The target is a predicted DNA-binding protein with a PD1-like DNA-binding motif, from Anaerococcus.

Target sequence: MDYKRFGNKIVLRLKKGDKIIESINKLAEEEDIKAAHFQGIGAVNELKIGVLHPGKDDYEWDIYNEDLEITSLIGNITIFEEKPLVHTHITCAKEGSQVMGGHLEEATCSFTVEIFIDVIDGKLEKKADSDLGINIIEF

Starting nanobody, numbered sequentially along the chain: QLQLVESGGGLVQAGGSMRLSCAASGTTGNYYLGWHRQAPGKQRELVAKIGFGTTEYDDSVKGRFTISRDNTKNTVYLQMNSLKVEDTAVYYCAAIDFNTNAVAYWGQGTQVTVSS

In silico complex, binder last:
């Protein structure tokens, strides 16, 4: 992966074989990002996504091993004890106007992925919420 | 991206001790690491998880089991003491997504059998 920083803005470009979530985590550590939001487009050939389904105890992931276009990649970066926490949702498309999306667990760049990151001047942490069963941004 | 390999299972007598290990390969930054178990005829249930400055245990194992993590080796351990026959299960290492609290990756499982 390659990236360039312009003050509080970062442009990240992934190469074929780069993992999206792994790459964002690495950049967030290198640049000491404590709060950010980001968006991107590109192409992937491995995709693992999930959607929360009521009544399931085990969360099943949808896995795609095919060429897909990223039409929307949106996420944020928060921290816990100096470690970045990346939370990303994605929508992809393929031939025949087929669309899939959800929580992005990981995806592999197949050609290029371009991500624009806005660094927020400050810190954002997450806390557990017992009613929701997930971790939420703490103010 | 994340593979989990368990070791350390086997046969043990009630009142005995056993230590399970799970080696993780890949990036673990957004995951709790933990253990689930599935007893015969039962659903898979959380035993313990560790990450982000916290540990969580199922009530049935509190005080008997201890989860620990070596971040330099990406390895999680489950020390099981004062074992009971009802602890007999397949034990699965798990990587639990921080954002969703869902298990994203499972190990293959290791059998623990506690005999009376």
């Amino acid at each position: 992966m390659d990236y360039k920083r312009f003050g509080n803005k970062i442009v990240l470009r992934l190469k074929k074989g780069d993992k999206i979530i792994e790459s964002i985590n690495k950049l967030a550590e290198e640049e000491d990002i404590k709060a950010a939001h980001f968006q991107g487009i590109g192409a992937v050939n491995e995709l693992k996504i999930g959607v929360l389904h009521p009544g399931k105890d085990d969360y099943e992931w949808d896995i795609y091993n095919e060429d897909l276009e990223i039409t929307s990649l949106i996420g944020n970066i928060t921290i816990f004890e100096e470690k970045p926490l990346v939370h990303t949702h994605i929508t992809c498309a393929k031939e025949g106007s087929q669309v899939m999306g959800g929580h992005l667990e990981e995806a592999t760049c197949s050609f290029t992925v371009e991500i624009f990151i806005d660094v927020i001047d400050g810190k954002l942490e997450k806390k557990a919420d017992s009613d929701l069963g997930i971790n939420i941004i703490e103010f | 991206q994340l593979q989990l390999v368990e070791s350390g299972g086997g046969l043990v007598q009630a009142g005995g001790s056993m230590r399970l290990s799970c080696a993780a390969s890949g990036t673990t930054g957004n995951y709790y690491l933990g253990w689930h178990r599935q007893a015969p005829g039962k659903q898979r249930e959380l035993v313990a998880k560790i990450g982000f400055g916290t540990t969580e245990y199922d009530d049935s194992v509190k005080g008997r089991f201890t989860i620990s993590r070596d971040n330099t080796k990406n390895t999680v351990y489950l020390q099981m003491n004062s074992l009971k026959v009802e602890d007999t299960a397949v034990y699965y290492c798990a990587a639990i997504d921080f954002n969703t609290n869902a298990v994203a990756y499972w190990g293959q499982g290791t059998q623990v059998t506690v005999s009376s």

All structures and binding effects here are computed rather than measured, reflecting how a structure predictor judges each interface.

Q: What follows from Y to N at position 31 (CDR1) and A to F at position 104 (CDR3)? Y31 hydrogen-bonds to target E105, while A104 touches target W61 and E105 and bonds through its backbone to K48.

A: The modelled interface deteriorates, so the starting design remains the running best. No reliable pose emerges, and neither edit can be singled out.

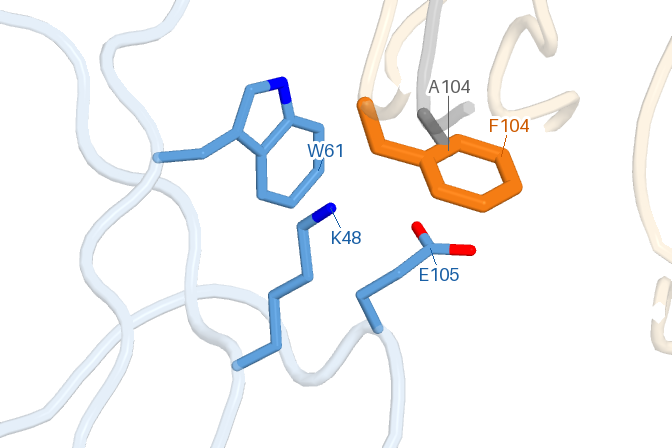
A to F at position 104 beside target K48, W61 and E105, with the old side chain gray, the new orange and the target blue. In every panel, a dashed line is a polar contact in that particular model; the discussion ignores those that don't recur across predictions.

Q: What about D to R at position 97 and F to G at position 98, in CDR3? D97 hydrogen-bonds to target H103, and F98 rests against target L85, K126 and N135.

A: The pair is predicted to be damaging and leaves the binder's placement uncertain. Losing a hydrophobic side chain at 98 may contribute.

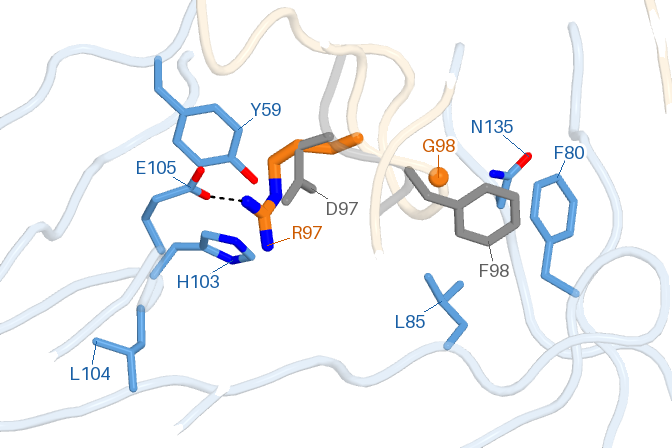
D to R at position 97 and F to G at position 98, near target L85, H103 and N135.

Q: How do T to Q at position 100 and N to Y at position 101 fare? In CDR3, T100 touches target H103, and N101 hydrogen-bonds to the backbone of target G133.

A: The modelled interaction gets weaker. Larger residues may fit poorly here, but there is no dependable pose to check.

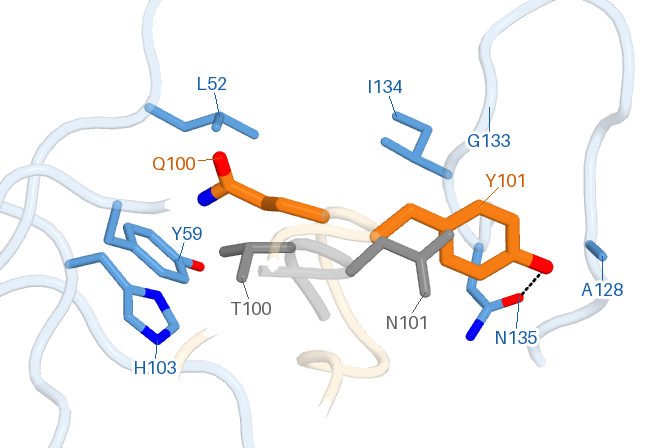
T to Q at position 100 and N to Y at position 101, near target H103 and G133.

Q: What does A to Q at position 104 do alone? The alanine lies against target W61 and E105.

A: It is predicted to be damaging, with no convincing placement of the binder. This spot probably suits a small side chain.

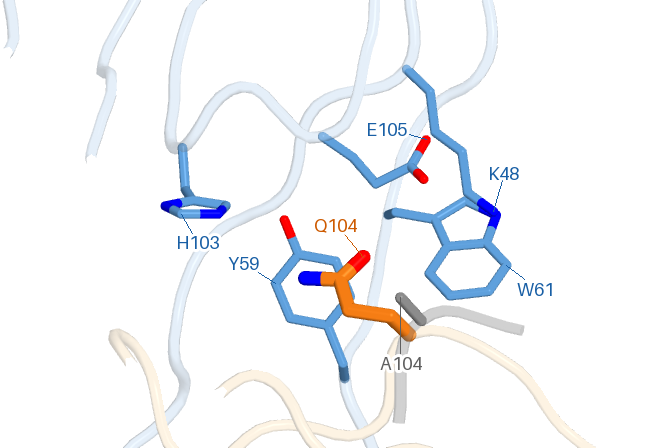
A to Q at position 104, near target K48, W61 and E105.

Q: What about G to Q at position 53 (CDR2) with D to I at position 97? G53 grazes target F80, and D97 bonds to target H103.

A: The modelled interface deteriorates. The pose is too uncertain to show why.

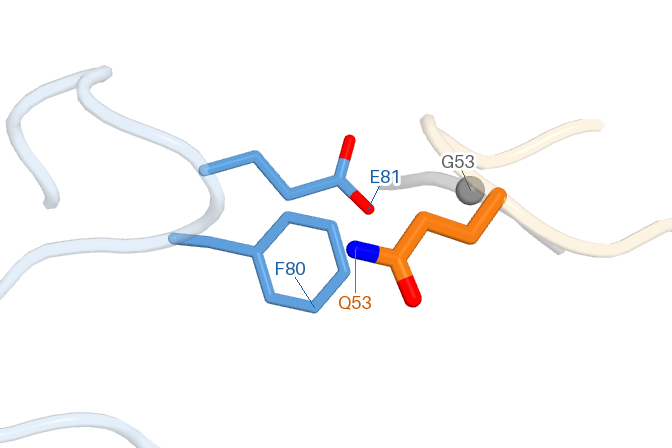
G to Q at position 53, overlaid on the earlier pose near target F80 and E81.

Q: What comes of T to H at position 27 (CDR1) and N to E at position 99 (CDR3)? T27 has no consistent partner, whereas N99 touches target H87 and H103 and hydrogen-bonds to K126 and the V86 backbone.

A: The modelled interaction weakens, and no clear pose forms. Glutamate's side chain cannot donate a hydrogen bond as asparagine's does, which may matter at target V86.

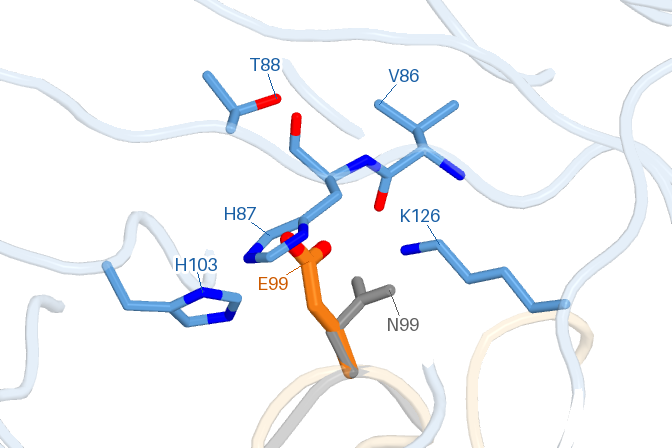
N to E at position 99, overlaid on the earlier pose near target V86, H87 and K126.

Q: How does F to N at position 52 fare? This CDR2 ring sits against target F80 and L85.

A: The modelled interface improves, making this variant the running best. N52 hydrogen-bonds to the target's F80 backbone, bonds through its own backbone to E81, and touches K83. Binder T54 also gains a bond to E81. Engaging this target loop seems to outweigh some packing lost by binder F98.

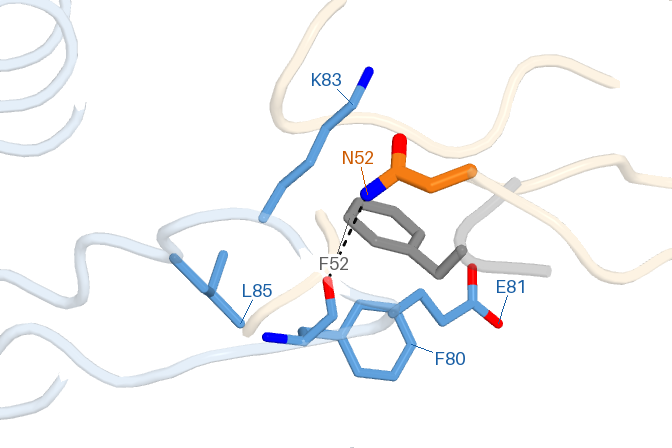
F to N at position 52, near target F80, E81 and K83.

Q: What about Y to H at position 31, N to I at position 99 and A to M at position 104? Y31 and A104 both touch target E105, and N99 bonds to target V86.

A: Together they are predicted to be damaging. H31 keeps the bond to target E105 and M104 touches target Y59 and W61, but I99 trades the V86 bond for a backbone bond with target N135. That trade is one possible cause.

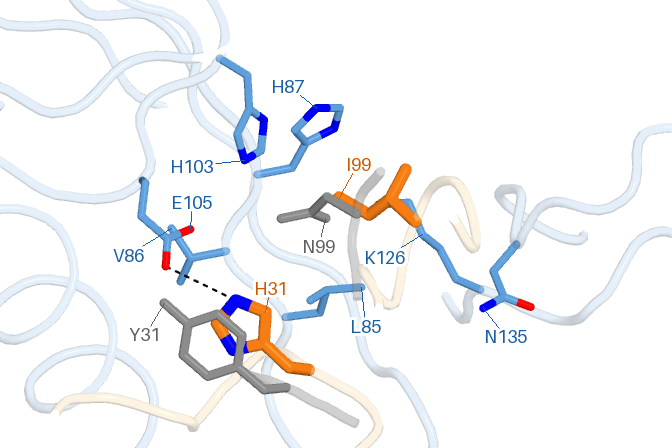
N to I at position 99 and Y to H at position 31, near target V86, H87 and E105.

Q: What follows from G to N at position 29 (CDR1) and T to S at position 54 (CDR2)? G29 makes no lasting contact, and T54 bonds to target E81.

A: The modelled interaction gets stronger, and both edits join the running best. S54 keeps its bond, N29 bonds to target E29, and binder T27 and Y105 meet target E22 and E105, respectively. The wider contact may explain the gain.

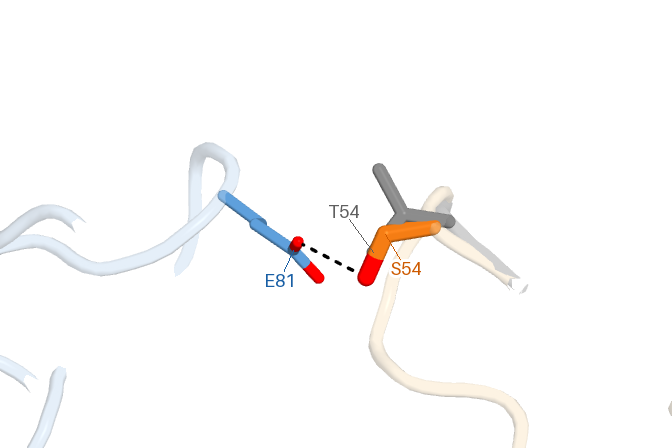
T to S at position 54, beside target E81.

Q: How do D to L at position 97, N to D at position 99 and Y to R at position 105 fare? These CDR3 residues contact target H103, V86 and E105, respectively.

A: The modelled interface deteriorates sharply. L97 reaches target Y59 and W61, but D99 lacks the V86 bond and R105 finds no stable partner. Two CDR1 contacts also vanish, so several losses probably add up.

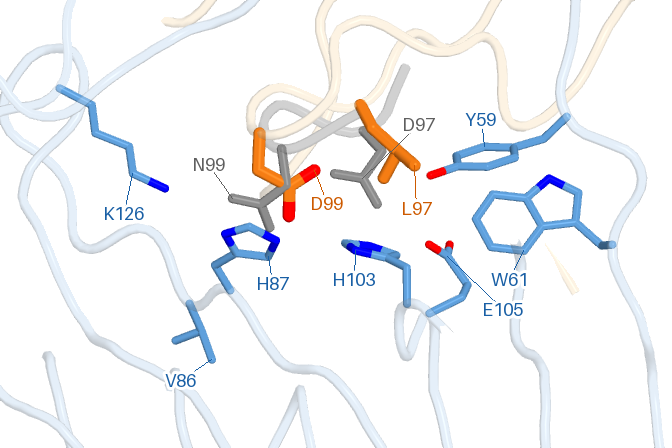
N to D at position 99 and D to L at position 97, near target W61, V86 and H103.

Q: What does Y to D at position 32 do? This CDR1 tyrosine leans on target F80 and hydrogen-bonds to N135.

A: It is predicted to be severely damaging. Both contacts disappear, and D32 sits near target E81. Lost aromatic packing and repulsion between negative charges are likely reasons.

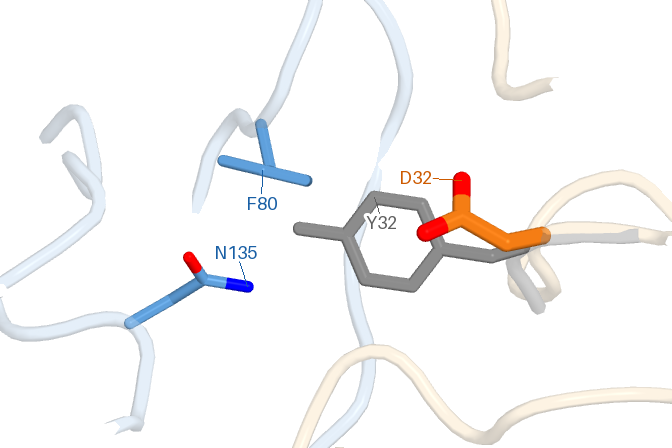
Y to D at position 32, near target F80 and N135.

Q: What about F to H at position 98 with A to F at position 104? F98 touches target F80 and L85, and A104 bonds through its backbone to target K48.

A: The modelled interaction gets much weaker. H98 retains its partners, while F104 adds packing with target Y59 and H103 but loses the K48 bond. Several CDR1 contacts go too, suggesting that the bulk may shift the binder, though histidine's polarity could also contribute.

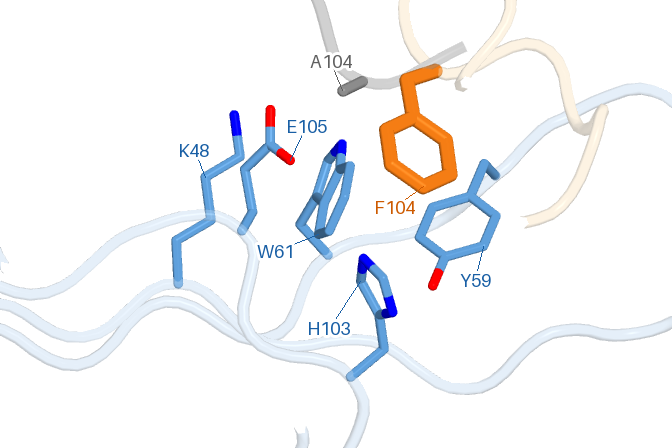
A to F at position 104, near target K48, Y59 and W61.

Q: What comes of N to S at position 29, N to Y at position 52 and F to M at position 98? N29 bonds to target E29, N52 to target F80 and E81, and F98 touches target F80 and L85.

A: The combination is predicted to be advantageous and becomes the running best. S29 only brushes target N25, Y52 holds on to target E81 and K83, and M98 preserves the hydrophobic packing. These contacts do not explain the gain.

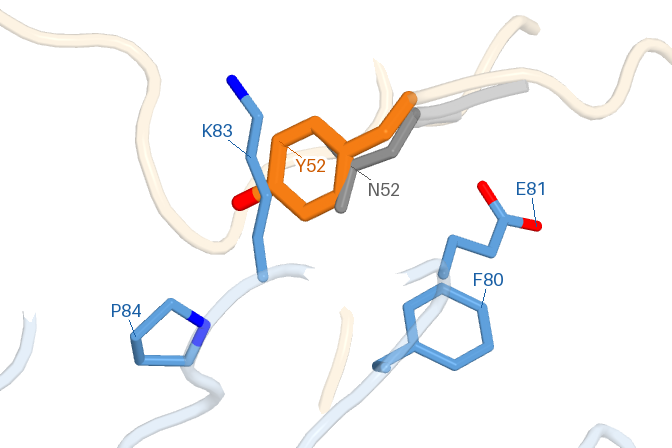
N to Y at position 52, near target F80, E81 and K83.

Q: How do Y to L at position 32 and N to K at position 99 fare? Y32 contacts target F80 and N135, while N99 nestles among target L85, V86, H87 and H103.

A: The modelled interface deteriorates greatly. The binder adopts another pose, with L32 on target W61 and I63, and K99 skimming target K48 and E105. The replaced pair probably helps fix the binder's orientation.

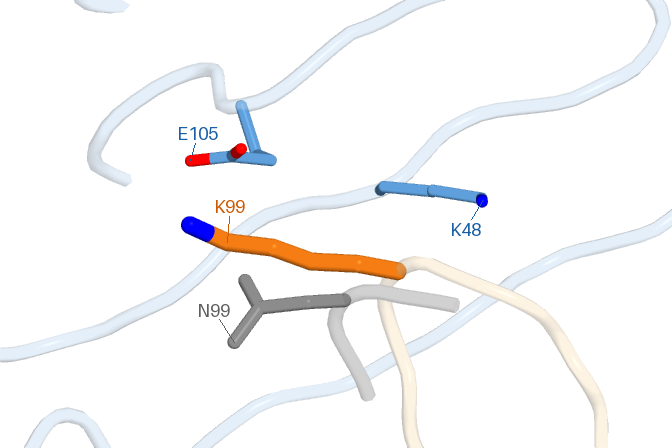
N to K at position 99 near target K48 and E105, with the earlier binder overlaid on the variant's pose.

Q: What about G to N at position 51, Y to F at position 52 and G to R at position 53? In CDR2, G51 grazes target E81, and the other two bond to it through their backbones.

A: The modelled interaction becomes far weaker. N51 bonds to target E81, F52 touches target K83 and R53 forms a salt bridge with target E82. Both backbone bonds are lost, however, which may outweigh the additions.

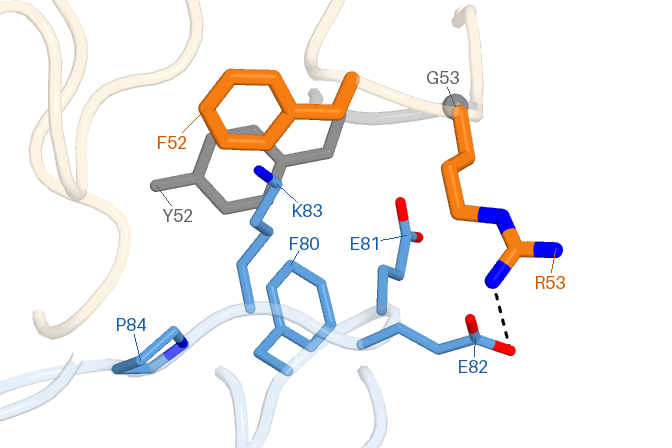
Y to F at position 52 and G to R at position 53, near target E81, E82 and K83.

Q: What follows from G to V at position 53 and D to S at position 97? G53 bonds to target E81, and D97 bonds to target H103 close to E105.

A: The pair is predicted to be tolerated, with little change, so the running best stands. V53 keeps the backbone bond, while S97 scarcely reaches target H103. Less repulsion from target E105, or added contact with E81, may offset the lost bond.

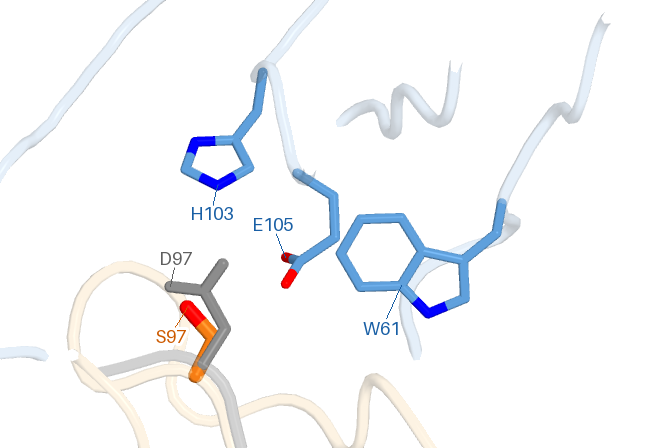
D to S at position 97, near target W61, H103 and E105.

The overall best design carries S29, Y52, S54 and M98, and its modelled interface is confident and far better than the starting one.

Final sequence: QLQLVESGGGLVQAGGSMRLSCAASGTTSNYYLGWHRQAPGKQRELVAKIGYGSTEYDDSVKGRFTISRDNTKNTVYLQMNSLKVEDTAVYYCAAIDMNTNAVAYWGQGTQVTVSS

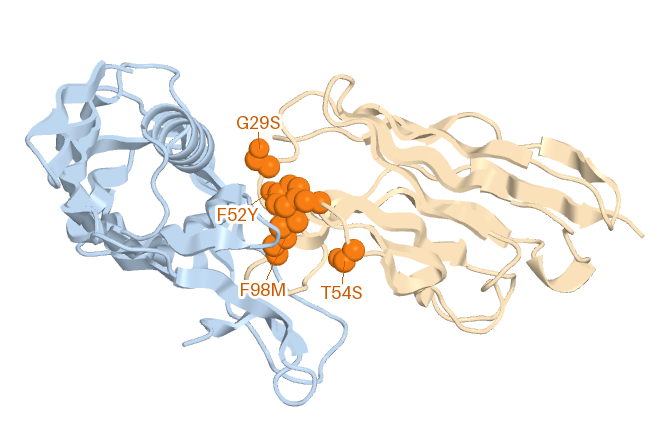
The final complex, with the target pale blue, the binder pale orange and side chains that differ from the start as orange spheres.

The predictions favor a binder whose CDR2 holds target E81 through backbone bonds at 52 and 53 and a small hydroxyl side chain at 54. They favor tyrosine at 32 and a hydrophobic residue at 98 against target F80, asparagine at 99 for the target's V86 backbone, and alanine at 104 beside target W61. Positions 53 and 97 appear to allow some variety. Single edits argue against aspartate at 32 and glutamine at 104. Combined edits suggest, less firmly, avoiding other bulky residues at 104, replacements for N99, and changes that cost CDR2 its backbone bonds to target E81.